Side-chain replacements in a minibinder against a thioredoxin domain-containing protein

The target is a thioredoxin domain-containing protein from the Bacillus cereus group.

Target sequence: MKVMKFYQTPCTPCNMLVDTMSRLGVTADEEYNVKEEKGMEMAGEFGVVKTPVLILLDDTGAEVQRYQGVGQSKVTEIFTKRGLL

Starting binder sequence: DDEDADSASSRLIRIMRQMAKIVRKLYQRRFFHDDDDDEDDEQTRRIVKLFRKYVRLYRFIKRAHRRGDPREVRRHFREFIRLTKELIRLLEQ

Predicted starting complex, target first:
């Protein structure tokens, strides 16, 4: 499994997600800045229209779960399924 | 002129890249700088779906170019133009 993080700069909620992830001791496997060409292409492919977003993928690359937000409960749930918590 | 299909394919890729840049900027402006949530109406879902198709086609054509397959690049260019025009029209409303 992998976790993708979509973000942008500046973005106050994105900074809050960084803080939450730091407190949990986790990092995403891939990070995409939607202001950059590749990040926007990935956002387009996954239908991401706001930031921040976490997307959990299985080993085939299929989406299992996504969360748009900064709440610790859902962040913990996603990274627990990823096996980092 | 005499050269060639490779030069023509490279020109098409450059044009494609320019169009894609315009579409991406409009898409970013619509979705990633807006501080309210017009969410989830039918037009928004249509834009998101078309942009996904657009990105997949863009990548496919770029791969064909990297493989040295100018026929495949040319074959899909008209559809790319059509999607570009439709996306710009929807995003500028």
């Amino acid at each position: 499994m992998k976790v993708m993080k979509f973000y942008q700069t500046p973005c106050t909620p994105c900074n809050m997600l960084v803080d939450t992830m730091s407190r949990l001791g986790v990092t995403a496997d891939e990070e995409y800045n939607v202001k950059e060409e590749k990040g926007m292409e990935m956002a387009g492919e996954f239908g991401v229209v706001k930031t921040p977003v976490l997307i959990l993928l299985d080993d085939t690359g299929a989406e299992v779960q996504r969360y748009q937000g900064v709440g610790q409960s859902k962040v913990t749930e996603i990274f627990t399924k990823r096996g980092l918590l | 002129d005499d050269e060639d299909a490779d030069s023509a394919s490279s020109r098409l890729i450059r044009i494609m890249r320019q169009m894609a840049k315009i579409v991406r900027k409009l898409y970013q402006r619509r979705f990633f700088h807006d501080d309210d949530d017009d969410e989830d109406d039918e037009q928004t879902r249509r834009i998101v779906k078309l942009f996904r198709k657009y990105v997949r086609l863009y990548r496919f054509i770029k791969r064909a170019h990297r493989r040295g397959d100018p026929r495949e690049v040319r074959r899909h260019f008209r559809e790319f133009i059509r999607l570009t025009k439709e996306l710009i029209r929807l995003l500028e409303q």

All structures and binding outcomes described here are computer predictions, not measurements.

Step 1. Should F32→I be made in the binder, recognition of the target is predicted to deteriorate sharply. Binder F32 sits in the loop after helix 1 and lies against target V34, M40 and the loop from V48 to T51. With isoleucine, the binder cannot be placed reliably on the target. The smaller, branched side chain presumably cannot cover this patch as a broad aromatic ring does. The starting design remains the running best.

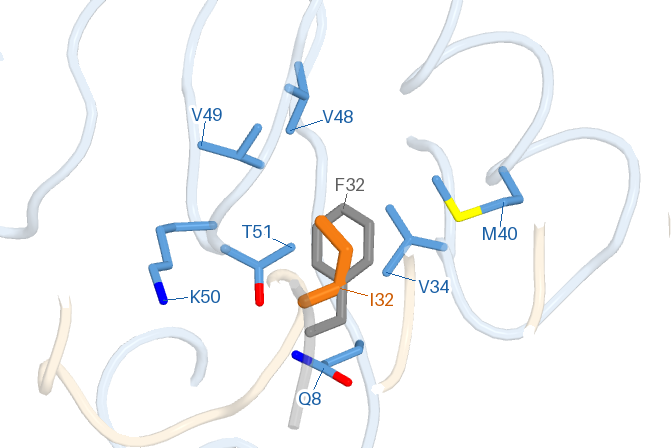
Binder F32→I beside target V34, M40 and V48 to T51, with the old side chain in gray, the new one in orange and target residues in blue. Only one of the repeated predictions is pictured each time, with dashes for its possible hydrogen bonds; the text counts only contacts that most of the models share.

Step 2. The Q28→I variant is predicted to bind about as strongly as the running best. On helix 1, binder Q28 hydrogen-bonds to the backbone of target V34 and touches target M40. Isoleucine gives up the hydrogen bond but rests against target K35 and M40, while binder V55 gains contact with target G44. The added packing plausibly offsets the lost polar interaction. The replacement is not retained.

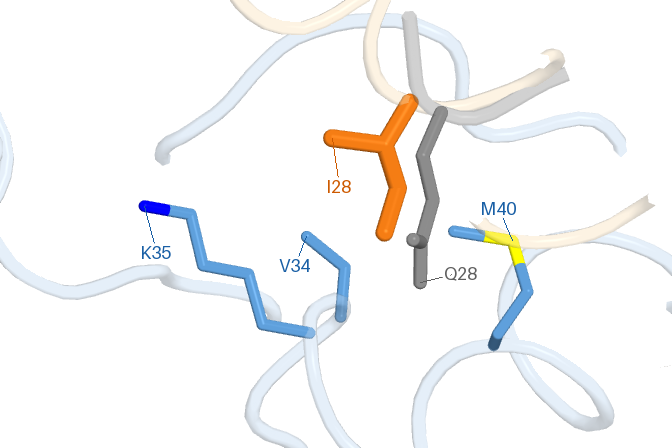
Binder Q28→I with target V34, K35 and M40.

Step 3. Provided R59→F is present, the binder's hold on the target is expected to loosen greatly. Binder R59, on helix 3, forms salt bridges with target E41 and E45, whereas phenylalanine only leans on E41. A new salt bridge from binder R24 to target E41 does not make up the difference. This acidic face of the target helix appears to favor a positive partner, and R59 stays.

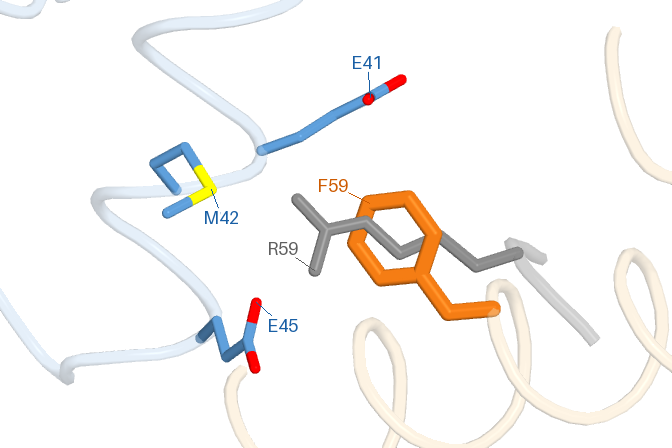
Binder R59→F with target E41, M42 and E45.

Step 4. Computed for R24→K + F31→M + V48→D: much weaker binding to the target. In the running best, binder R24 pairs with target E37 and touches target M40, binder F31 covers target V49, and binder V48 meets target G47. The variant has no dependable bound arrangement. Aspartate may be unwelcome near an acidic surface, but its effect cannot be separated from those of the other replacements. The set is discarded.

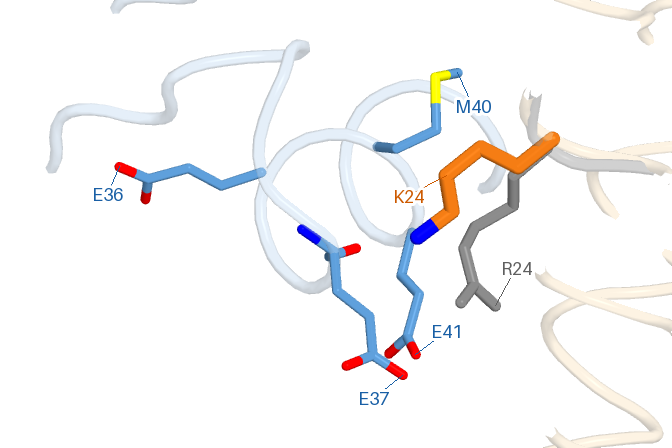
Binder R24→K, with the variant overlaid on the earlier design's pose, near target E36, E37, M40 and E41.

Step 5. Seemingly, the F51→Y + R56→S + R59→H variant's predicted affinity, compared with that of the running best, is far lower. All three positions lie on binder helix 3. Tyrosine keeps the contact of F51 with target G44 but loses target M40, and serine gives up the marginal contact of R56 with target E45. Histidine hydrogen-bonds to target E41 in place of the salt bridges to E41 and E45. Lost charge pairing and lost nonpolar contact may both contribute, and nothing is carried forward.

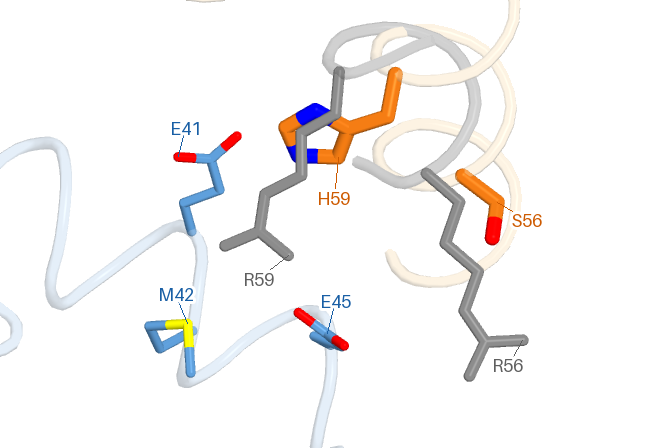
Binder R59→H + R56→S with target E41, M42 and E45.

Step 6. Should F31→E + R52→F + R59→K be made, modelled recognition of the target deteriorates severely. Beforehand, binder F31 touches target V49, binder R52 hydrogen-bonds to the backbone of target E45, and binder R59 bridges target E41 and E45. The variant's placement is too uncertain to assign new contacts. A carboxylate is likely a poor neighbor for valine, and a phenyl ring cannot donate a hydrogen bond, although neither effect is isolated here. The running best is unchanged.

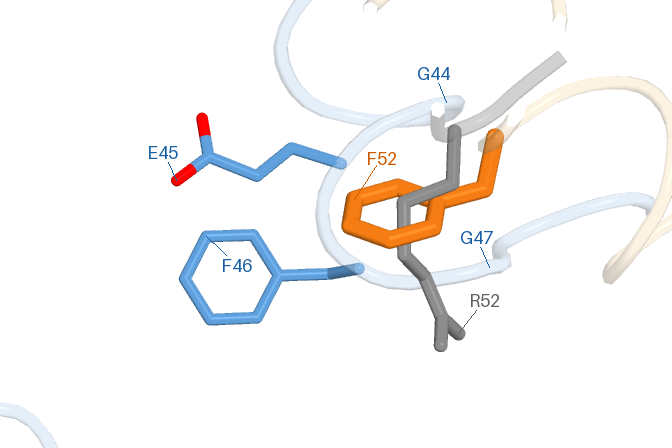
Binder R52→F with target G44, E45, F46 and G47.

Step 7. The F51→S variant is expected to bind less strongly. The ring of binder F51 lies over target M40 and G44, while serine offers only a hydrogen bond to the G44 backbone. Binder Y27 and Q28 gain hydrogen bonds to the target backbone, but packing is lost between binder R24 and target E37 and between binder V55 and target E41. The new polar contacts apparently do not repay the loss of nonpolar bulk. Serine is not adopted.

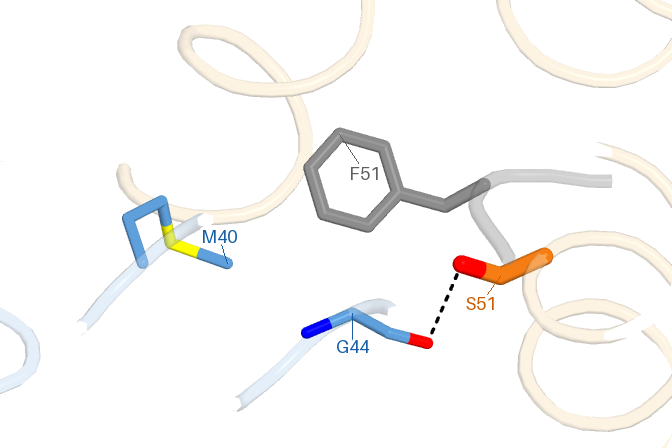
Binder F51→S with target M40 and G44.

Step 8. Provided R52→V is present, the binder's predicted hold on the target loosens. From helix 3, binder R52 runs along target E45 and hydrogen-bonds to its backbone. Valine merely grazes target G44, E45 and G47, although binder V48 and V55 pick up contacts with target V49 and G44, respectively. The position seems to need reach and a hydrogen-bond donor, so arginine remains.

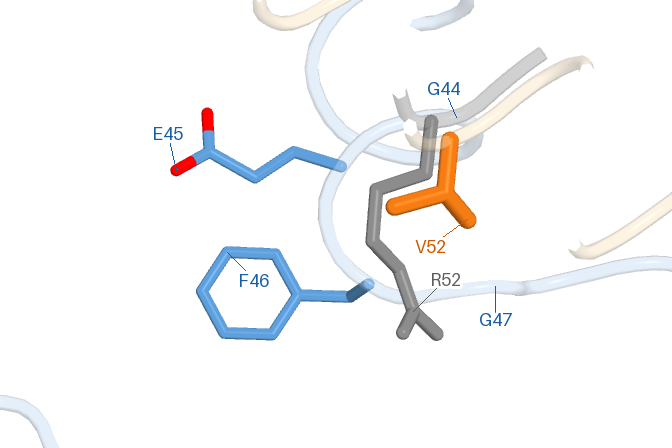
Binder R52→V with target G44, E45, F46 and G47.

Step 9. Computed for F31→L: weaker binding to the target. At the end of binder helix 1, leucine contacts target V49 just as phenylalanine does. Binder V48 also reaches target V49, but the neighboring binder F32 loses target V48. Nonpolar character alone thus seems insufficient, and the flat ring may fit this target loop better. F31 is kept.

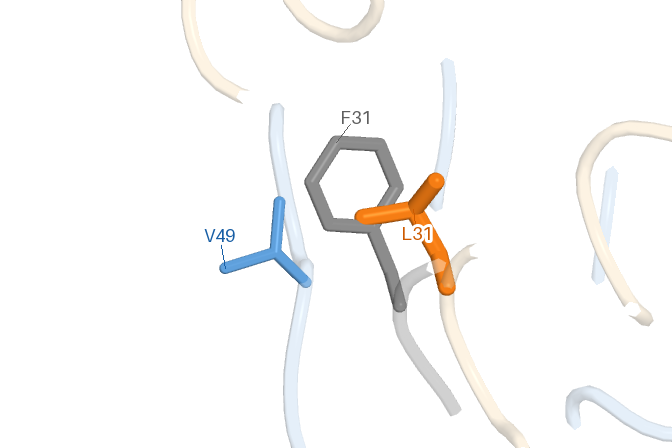
Binder F31→L with target V49.

Step 10. The Q28→N + F51→R + R59→D variant's computed affinity is far lower than that of the running best. The original residues supply a hydrogen bond to the backbone of target V34, packing over target M40 and G44, and salt bridges to target E41 and E45, respectively. No credible complex emerges for the variant. Aspartate could repel the glutamates, arginine puts charge beside methionine, and asparagine shortens the amide's reach, but their individual shares are unknown. None is retained.

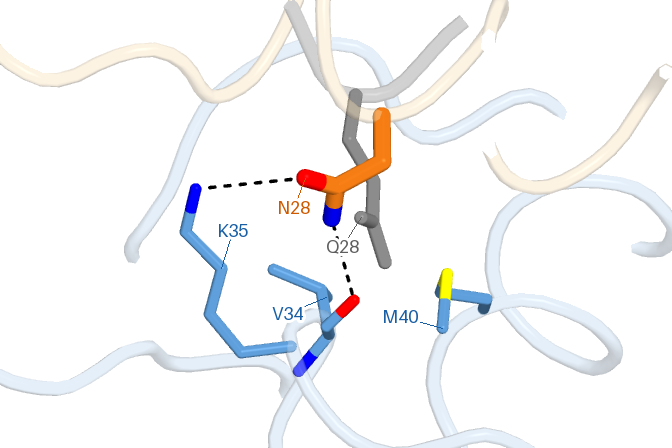
Binder Q28→N with target V34, K35 and M40.

Step 11. Should Q28→S + F32→I + Y58→F be made, recognition is expected to deteriorate markedly. In the running best, binder Q28 and F32 both engage target V34 and M40, F32 also covers the target loop from V48 to T51, and binder Y58 touches target E41. The variant's binding geometry is unresolved. Because F32→I alone has a similar effect in step 1, it may suffice to explain the result, which says little about its companions. The set is dropped.

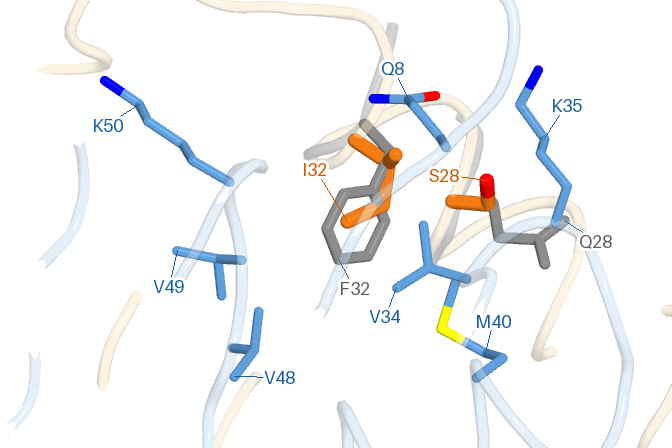
Binder F32→I + Q28→S with target V34, K35, M40 and V48 to K50.

Step 12. The A20→F variant is predicted to bind more strongly. Binder A20, on helix 1, makes no lasting contact with the target, whereas phenylalanine reaches target E37 and E41. Binder Q28 also gains target K35, and binder R52 gains target G44. The ring probably extends the interface by lying against the methylene groups of the glutamates, which offer nonpolar surface despite their charged tips. This variant becomes the running best.

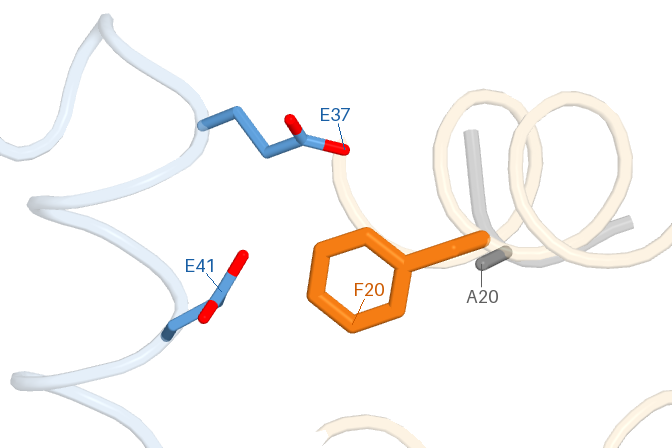
Binder A20→F with target E37 and E41.

Step 13. Provided F51→M is present, the binder's modelled hold on the target tightens. Methionine keeps the contact with target M40 and releases target G44, which binder V55 now touches. Binder F20 gains target M40, and binder Y27 hydrogen-bonds to the backbone of target V48, while binder Q28 and R52 lose target M40 and G44, respectively. A flexible nonpolar chain may let the helices settle more favorably while preserving the packing that serine forfeits. The replacement joins A20→F in the running best.

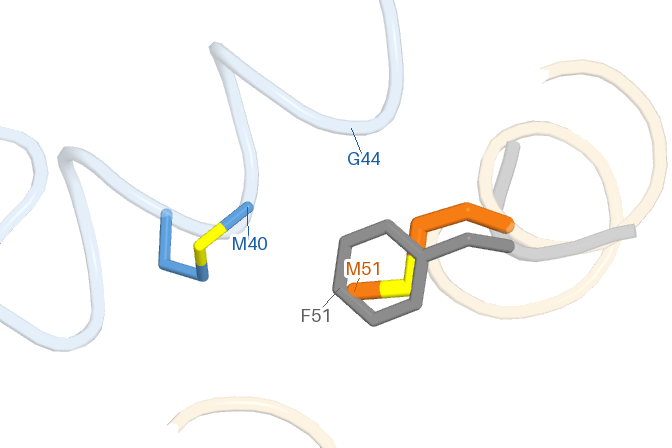
Binder F51→M with target M40 and G44.

Step 14. Computed for F20→Y + Y27→F + F31→N: far weaker binding to the target. Along helix 1 of the running best, F20 contacts target E37, M40 and E41, Y27 touches target M40 and bonds to the backbone of target V48, and F31 covers target V49. The variant finds no well-defined position on the target. Removing the hydroxyl of Y27 and placing a polar amide against valine are both plausible causes, though neither is tested alone. The running best stands.

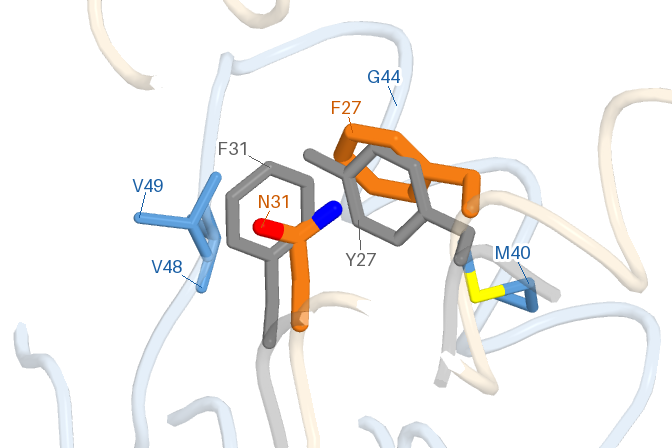
Binder Y27→F + F31→N with target M40, G44, V48 and V49.

Step 15. Seemingly, the R24→F + R52→Q + R56→F variant's predicted affinity is much lower than that of the running best. Binder R24 bonds to the backbone of target K35 and touches target E37 and M40, whereas phenylalanine lies against target M40 and A43. Glutamine at binder position 52 preserves the backbone hydrogen bond to target E45, but the salt bridge from binder R56 to that glutamate disappears. Binder Y27 and F32 also lose target M40, and binder F20 loses target E37. Removing so much positive charge probably suits this acidic surface poorly, and the arginines stay.

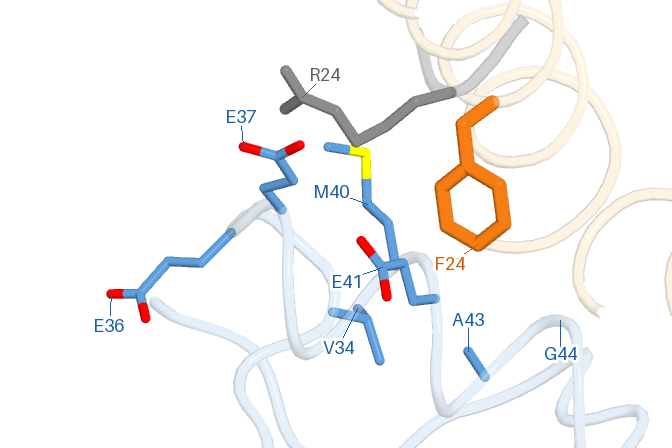
Binder R24→F with nearby target residues including E37, M40, E41 and A43.

Step 16. Should F31→I be made, predicted recognition of the target deteriorates. Isoleucine still touches target V49, but binder Y27 and Q28 lose their hydrogen bonds to the backbones of target V48 and V34, and Q28 bonds to target Q8 instead. As with leucine, an aliphatic side chain keeps the local contact while neighboring ones shift, suggesting that the ring helps seat this end of helix 1. The replacement is set aside.

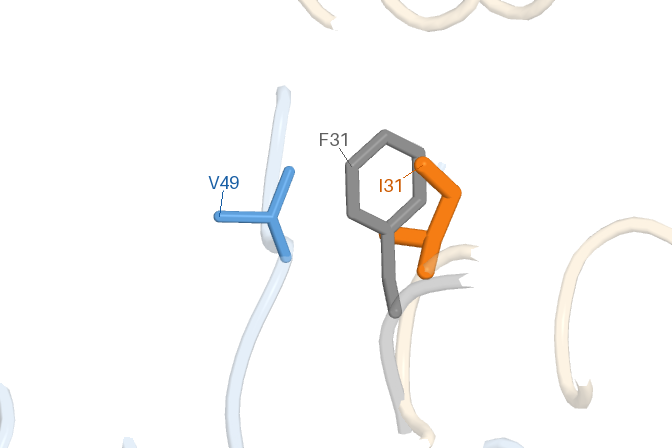
Binder F31→I with target V49.

Step 17. The E39→L variant is expected to bind about as strongly as the running best. Binder E39, on helix 2, forms a salt bridge with target K50. Leucine loses the charge pairing but lies against target V49 and K50, so nonpolar contact appears to compensate. E39 is left in place.

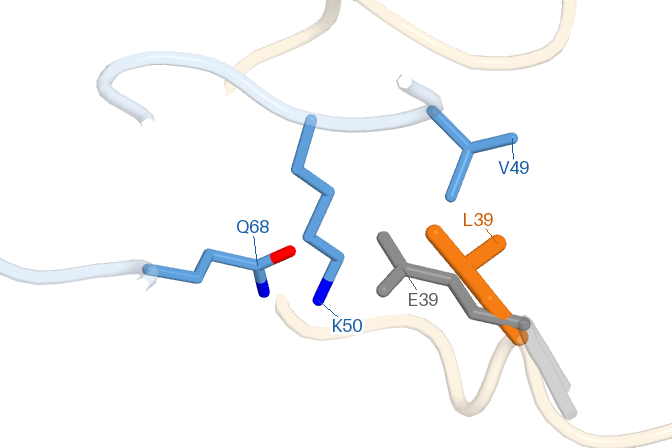
Binder E39→L with target V49, K50 and Q68.

Step 18. Provided Q28→I + K53→R + Y58→F are present, the binder's hold on the target is predicted to tighten. Isoleucine trades the backbone hydrogen bond to target V34 for packing across target V34, K35 and M40. On helix 3, binder position 53 has no persistent target contact with either side chain, and F58 still touches target E37 but loses the tyrosine's hydrogen bond to it and its contact with target E41. Binder R17 and R24 gain packing with target E37 and K35, respectively, and binder R59 gains a salt bridge to target E41, while binder F32 loses target M40. Since Q28→I is roughly neutral on the starting design and the others are never tested singly, no one replacement can be credited. All three are carried forward.

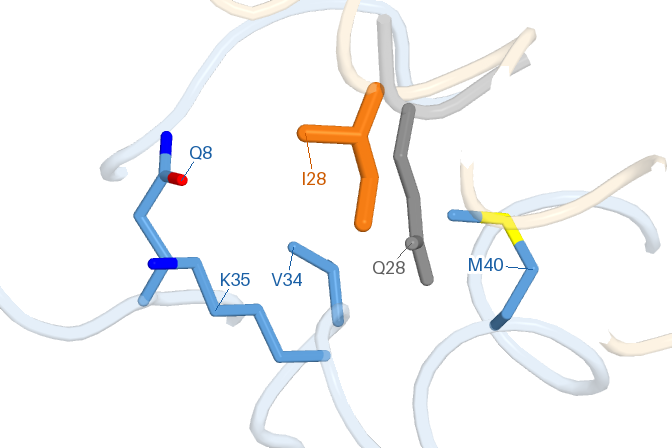
Binder Q28→I with target Q8, V34, K35 and M40.

The best design overall carries A20→F + Q28→I + F51→M + K53→R + Y58→F. It is predicted to bind far better than the starting design, with a confidently modelled interface.

Final binder sequence: DDEDADSASSRLIRIMRQMFKIVRKLYIRRFFHDDDDDEDDEQTRRIVKLMRRYVRLFRFIKRAHRRGDPREVRRHFREFIRLTKELIRLLEQ

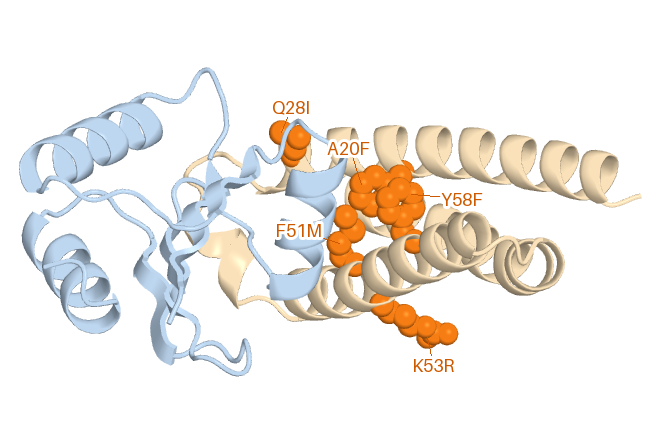
The whole final complex, with the target in pale blue, the binder in pale orange and side chains that differ from the start as orange spheres.

The predictions favor a binder that covers target M40 and the adjoining loops with nonpolar side chains. Phenylalanine is preferred at binder positions 31 and 32, against the target loop from V48 to T51, and improves on alanine at position 20, beside target E37 and E41. Binder position 51 suits a nonpolar residue that reaches target M40, with methionine ahead of phenylalanine and serine behind it. Binder Y27 contributes both packing and a hydrogen bond to the target backbone, while position 28 accepts glutamine or isoleucine and position 39 accepts glutamate or leucine.

Around this center, the predictions favor long, positive side chains facing target E37, E41 and E45. The evidence is clearest for binder R52 and R59, each tested singly, while R17, R56 and K62 add salt bridges in the final model. The changes to avoid are aliphatic substitutes for the rings at binder positions 31 and 32, a small polar residue at 51, and nonpolar substitutes for the arginines at 52 and 59.